Mutating a minibinder against a polyketide acyl carrier protein

The starting design was a 90-residue minibinder that rested mainly through its first two helices on the target, a polyketide biosynthesis acyl carrier protein from Actinomycetes. All structures and binding effects here were computed from models, and none was measured.

Target sequence: MNQVEQAVRAAIVEILPDLPAAEITRDKSLRDLGADSVDRVEIISLLLHRLERAEPISNFAHIPDIGALIEHLSRGNS

Starting design: SSYPEIYAAFIARQLPKLVKAGDPEKFESFLEQLKRNFGMKDEDFEKLEKLLEEYYEKLKKIDDDKEIEKVLEELRKILVNLPGFPSGFP

Predicted structure:
Amino acid sequence: MNQVEQAVRAAIVEILPDLPAAEITRDKSLRDLGADSVDRVEIISLLLHRLERAEPISNFAHIPDIGALIEHLSRGNS
Amino acid sequence: SSYPEIYAAFIARQLPKLVKAGDPEKFESFLEQLKRNFGMKDEDFEKLEKLLEEYYEKLKKIDDDKEIEKVLEELRKILVNLPGFPSGFP
Repeated sequence: MNQVEQAVRAAIVEILPDLPAAEITRDKSLRDLGADSVDRVEIISLLLHRLERAEPISNFAHIPDIGALIEHLSRGNS
Repeated sequence: SSYPEIYAAFIARQLPKLVKAGDPEKFESFLEQLKRNFGMKDEDFEKLEKLLEEYYEKLKKIDDDKEIEKVLEELRKILVNLPGFPSGFP
């Protein structure tokens, strides 16, 4: 598991601490996992901070699931 | 329909946590993160930064939960009207 995927899973568990880690699958959205709108901003903000990315949170508006999130953050936009 | 209220609520959720942490470096890191990720022009961000510094200092002086909520409600109202404040969908 690469650094980005590890960071995504850790951020989700941190913001949604009652969520079993096994529920985090690439075909699910953050909404599917129970993240409300503010939770989603919080998760994305935490990821951008930890991965040292300087892109607007709005770039994530069209990301449909965790797999796409990992893919986006794995591309060289650093 | 994304609304600035979501971003304002996000800030209102973070600011008390940053005050409770008692670590000024975490607050400064939060401001730098907002600068990098809120997509605001530098001049607009300077206004947001000063506002958050003011409210961070205000919140440090308040122990009463009801007063904290009043201050955070004030902040949310100001934030949603700031020029350039983000409103896109997360």

On binder helix 1, Ile6, Tyr7 and Phe10 covered a target surface around Val38 and Val41, while Arg13 formed salt bridges with the target's Asp39 and Glu42. On helix 2, Asn37 hydrogen-bonded to the backbone of a target loop. Each variant was made from the running best, initially this design, and compared with it.

The first variant combined p.Arg13Asn, p.Gln33Met and p.Asn37Ser, and predicted affinity fell. The short, neutral Asn13 lost the salt bridges. Binder Ser37 kept a main-chain hydrogen bond with the target's Ile57 but lost those to the backbone of Arg53 and Glu55. Met33's added packing on target Ser45 apparently could not compensate.

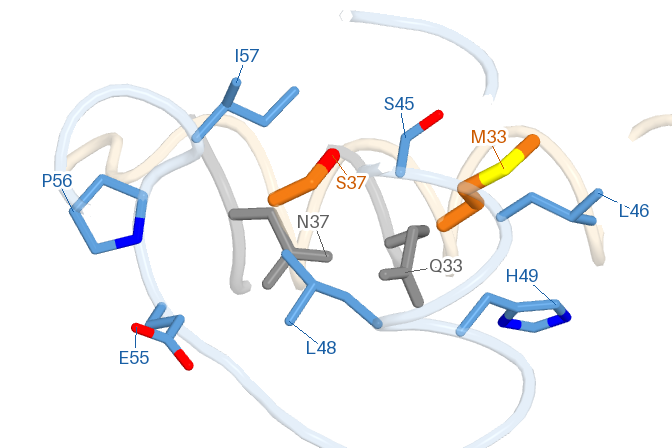
Binder mutations p.Asn37Ser and p.Gln33Met near target Ser45, His49 and Ile57, with old side chains gray, new ones orange and target residues blue. These views use one predicted model apiece and draw its polar contacts as dashes; the text counts only contacts that most of the models share.

With p.Phe10Trp and p.Arg13Asp, predicted affinity fell sharply, and no reliable binding pose emerged. Binder Phe10 had lain against the target's Val41, Glu42 and Ser45, where tryptophan may be too bulky. Aspartate at 13 would also bring negative charge toward an acidic patch.

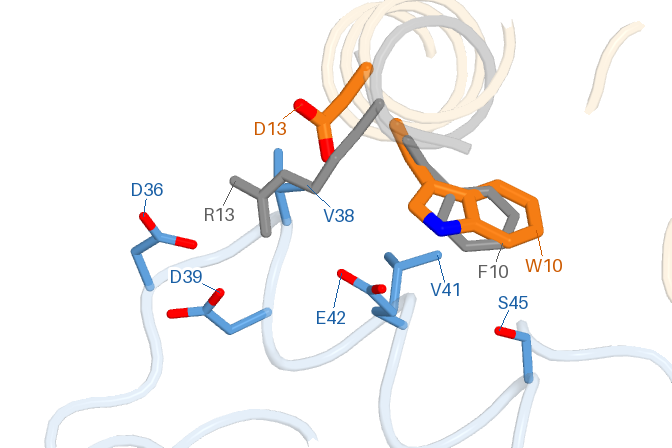
Mutations p.Phe10Trp and p.Arg13Asp beside target Asp39, Val41 and Glu42.

Pairing p.Ala9Met with p.Asn37Ile lowered predicted affinity. Binder Met9 made fuller contact with the target's Val38, and binder Ile37 lay against target Leu48 and Ile57. A hydrocarbon side chain cannot hydrogen-bond, however, and losing asparagine's bonds to the target loop probably outweighed the extra packing.

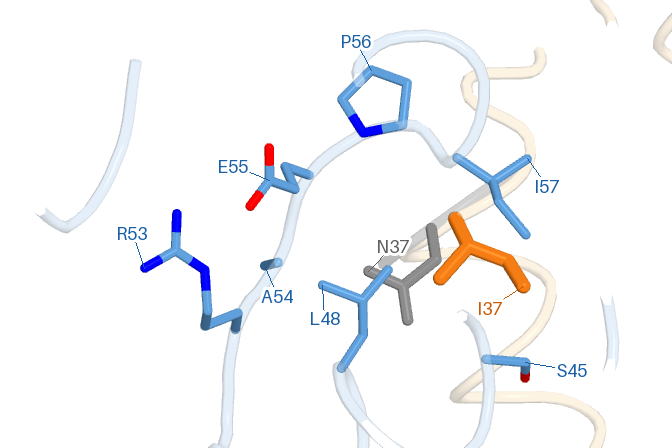
Mutation p.Asn37Ile among target Leu48, Arg53, Glu55 and Ile57.

Next came p.Arg13Ala, p.Lys17Arg and p.Pro90Ile, which brought a steep fall in predicted affinity. The binder could not be placed with confidence. Its Lys17 and Pro90 had only grazed the target, so the removal of Arg13's salt bridges was the likeliest cause.

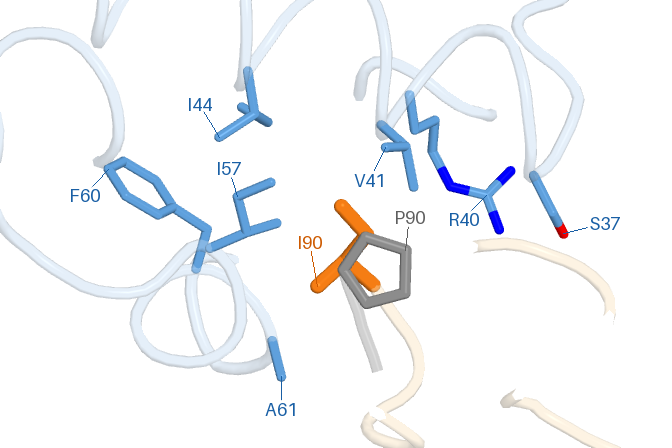
Mutation p.Pro90Ile near target Arg40, Ile44, Phe60 and Ala61.

Predicted affinity dropped heavily with p.Phe10Met, p.Lys17Tyr and p.Gln33Asp, leaving no dependable pose. Flexible methionine may replace the flat ring of binder Phe10 poorly. The other mutations removed a positive charge near the target's Glu42 and shortened the side chain resting on its His49.

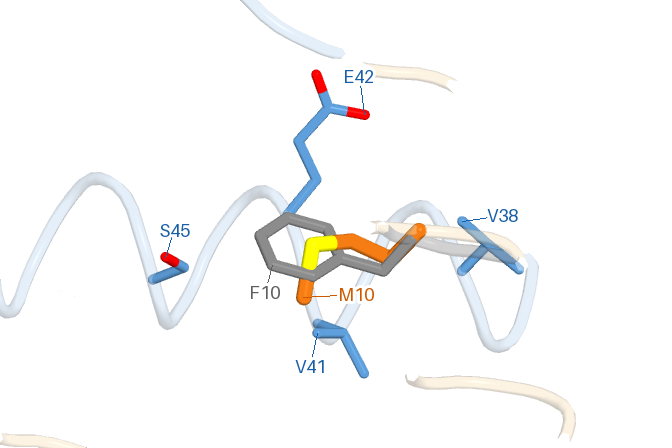
Mutation p.Phe10Met near target Val41, Glu42 and Ser45, with the variant overlaid on the earlier pose.

The combination of p.Pro16Lys and p.Pro90Gln raised predicted affinity and became the running best. Binder position 16 had no steady target contact before or after, and the terminal Gln90 only brushed residues such as the target's Arg40 and Ala61, so their contacts do not explain the gain. Removing a proline may have steadied helix 1, whose Lys17 now formed a salt bridge with target Glu42.

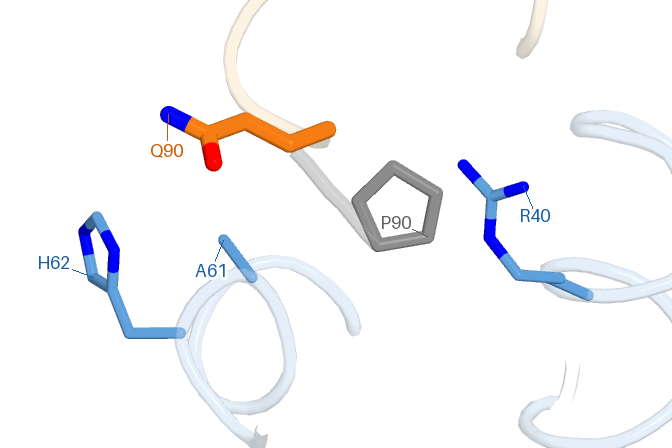
Mutation p.Pro90Gln near target Arg40, Ala61 and His62, with the old binder overlaid on the new pose.

A variant carrying p.Arg13His, p.Asn37Gln and p.Gln90His showed a large fall in predicted affinity. Binder His13 hydrogen-bonded to the target's Glu42, but the salt bridges from positions 13 and 17 disappeared. The longer Gln37 bonded to target Ser45 instead of the loop backbone, suggesting that reach matters as well as an amide group. His90 made no steady contact.

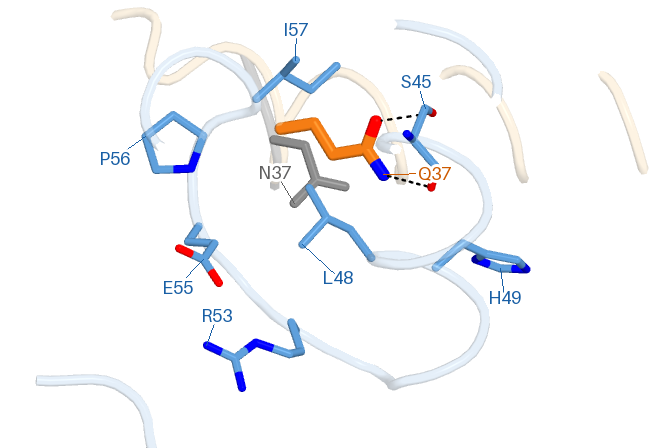
Mutation p.Asn37Gln near target Ser45, Leu48, Arg53 and Glu55.

When p.Arg36Lys, p.Asn37Leu and p.Phe38Met were introduced, predicted affinity declined. Binder Lys36 settled against the target's Ala54, but Leu37, though close to asparagine in shape, could not bond to the backbone of target Arg53 and Glu55. In the following binder loop, Met38 lost phenylalanine's contact with target Ile57.

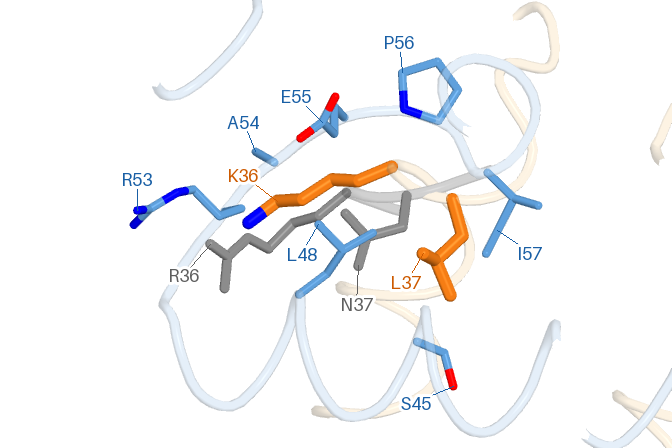
Mutations p.Asn37Leu and p.Arg36Lys beside target Arg53, Ala54, Glu55 and Ile57.

Together, p.Tyr7Arg, p.Asn37Glu and p.Gln90Leu sent predicted affinity far down, and the pose became uncertain. Arginine would put a charge where binder Tyr7 had covered the target's nonpolar Val41 and Ile57. Glutamate at 37 would lack asparagine's side-chain hydrogen-bond donor. Either could have contributed.

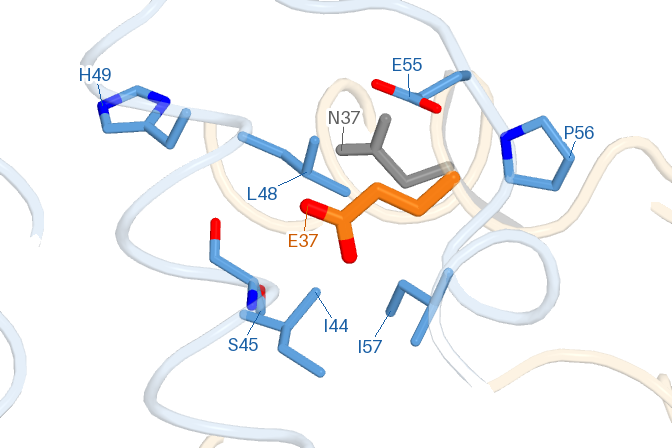
Mutation p.Asn37Glu near target Leu48, Glu55 and Ile57, with the variant overlaid on the earlier pose.

With p.Gln33Asn, p.Gly39Val and p.Asp42Glu, predicted affinity rose, and this variant became the running best. Binder Asn33 exchanged glutamine's hydrogen bonds to the target's Ser45 for a hydrogen bond and packing with His49. In the binder loop, Val39 supplied a nonpolar surface against target Pro56, which glycine had scarcely reached. Both plausibly helped, though neither was tested alone. The binder's own Glu42, on helix 3, made no steady target contact.

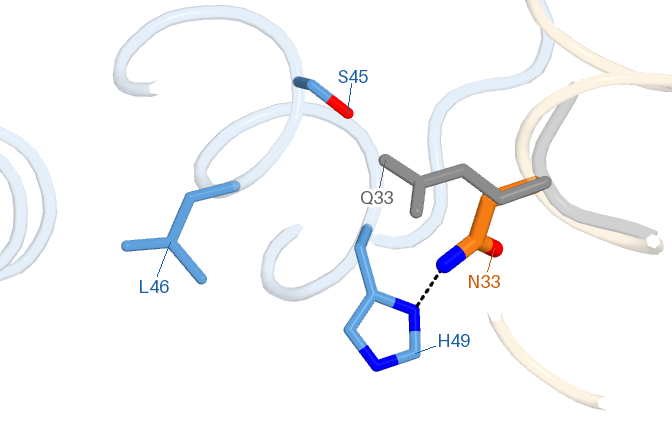
Mutation p.Gln33Asn beside target Ser45, Leu46 and His49.

Introducing p.Arg13Leu, p.Gln14Phe and p.Lys17Pro cut predicted affinity severely. No credible pose remained. All three original binder residues had made salt bridges or hydrogen bonds with the target's Glu42, which these nonpolar side chains cannot do, and proline might also have distorted helix 1.

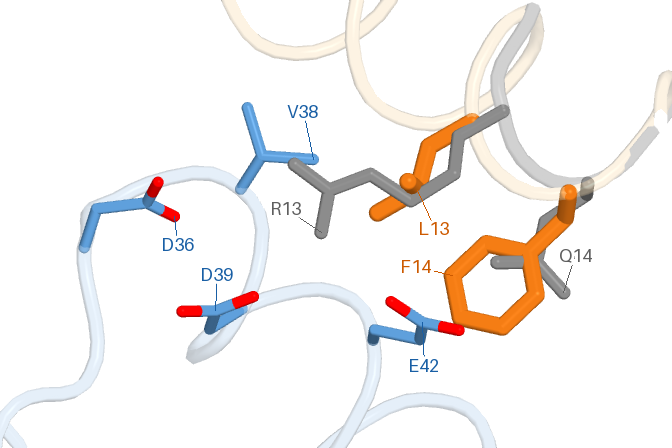
Mutations p.Arg13Leu and p.Gln14Phe near target Asp39 and Glu42, with the variant overlaid on the earlier pose.

For p.Tyr7Phe with p.Phe10Arg, the fall in predicted affinity was large, and the binder had no well-defined placement. Position 7 lost only a hydroxyl, whereas position 10 traded an aromatic ring for a charge over the target's Val41. The latter seemed more disruptive, although the two were not separated.

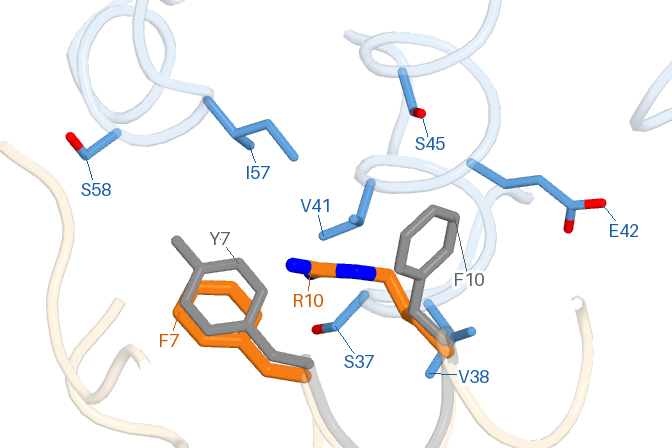
Mutations p.Phe10Arg and p.Tyr7Phe near target Val41, Glu42 and Ser45, with the variant overlaid on the earlier pose.

Predicted affinity plunged with p.Ala9Phe, p.Arg13Leu and p.Phe89Tyr, again without a trustworthy pose. Leucine might preserve Arg13's packing on the target's Val38, but not its charge pairing. Binder Phe9 added bulk near that same valine, and Tyr89 added a hydroxyl to a ring that had rested on target Ala61.

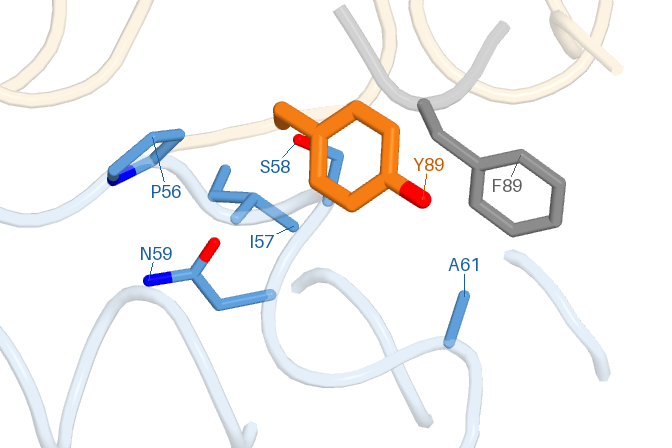
Mutation p.Phe89Tyr near target Ser58 and Ala61, with the variant overlaid on the earlier pose.

The mutations p.Arg13Met, p.Gln14Asn and p.Phe38Leu lowered predicted affinity greatly and left the binding mode unresolved. Methionine offers much of arginine's length without its charge, again pointing to the salt bridges. Binder Asn14 may also have fallen short of the target's Glu42, and Leu38 of its Ile57.

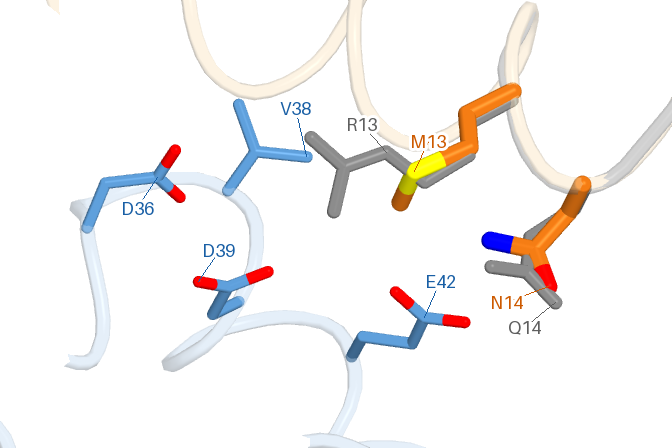
Mutations p.Arg13Met and p.Gln14Asn near target Asp39 and Glu42, with the variant overlaid on the earlier pose.

Combining p.Tyr7Asp with p.Phe89Tyr produced a deep fall in predicted affinity and no convincing pose. A small, charged aspartate would be a poor cover for the target's Val41, making binder position 7 a stronger suspect than the modest change near the chain's end.

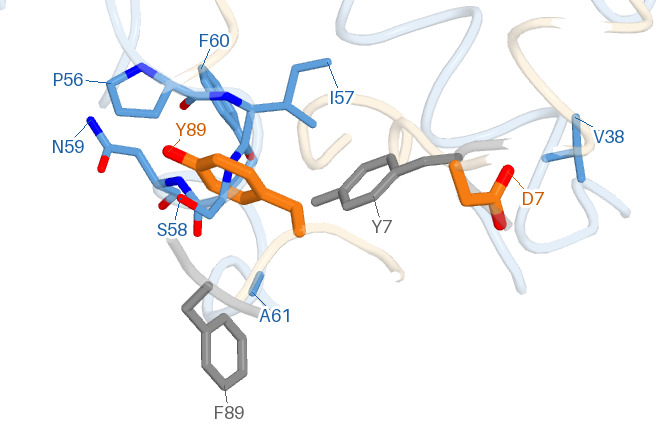
Mutations p.Phe89Tyr and p.Tyr7Asp near target Val38, Ile57 and Ala61, with the variant overlaid on the earlier pose.

With p.Gln14Val, p.Val39Leu and p.Phe89Tyr, predicted affinity fell. Binder Val14 still touched the target's Glu42 but lost the hydrogen bond, and Leu39 only skimmed target Pro56. Tyr89 lay against target Ser58 and Ala61, so this mutation was compatible with a bound pose and probably did not cause the earlier collapses alone.

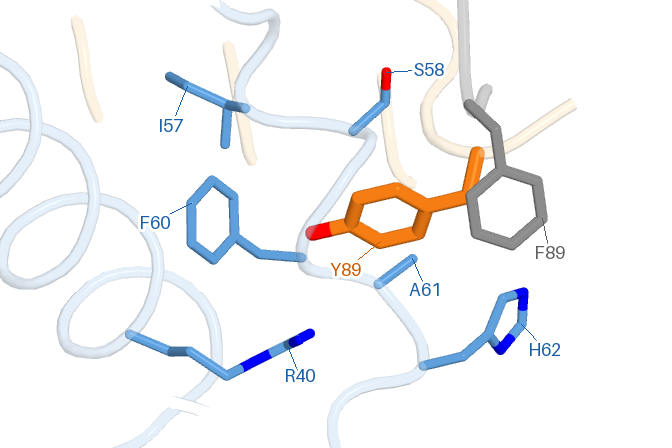
Mutation p.Phe89Tyr beside target Ser58, Phe60 and Ala61.

The best design overall carried p.Pro16Lys, p.Gln33Asn, p.Gly39Val, p.Asp42Glu and p.Pro90Gln. Its predicted affinity was higher than the starting design's, and its interface was modelled with confidence.

Final design: SSYPEIYAAFIARQLKKLVKAGDPEKFESFLENLKRNFVMKEEDFEKLEKLLEEYYEKLKKIDDDKEIEKVLEELRKILVNLPGFPSGFQ

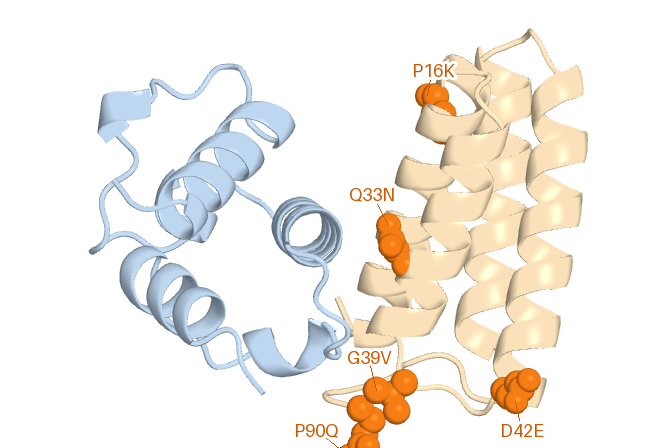
The final complex, with the target pale blue, the binder pale orange and side chains that differ from the start shown as orange spheres.

Against this target, the predictions favor a binder that meets the acidic Asp39 and Glu42 with Arg13, supported by Gln14 and Lys17. They favor nonpolar cover for the target's Val38 and Val41 from binder Ile6, Tyr7 and Phe10, and the short amide of Asn37 for the backbone of target Arg53 and Glu55. Around these, binder Asn33 suits target His49, while Phe38, Val39 and Phe89 pack against the target's Ile57, Pro56 and Ala61, respectively.

Since mutations always came in groups, each preference is an inference. The models argue against removing the positive charge at binder position 13, placing a charge at 7 or 10, or replacing Phe10 or Asn37. Gains came where the mutations left these central residues intact and adjusted the edges of the interface.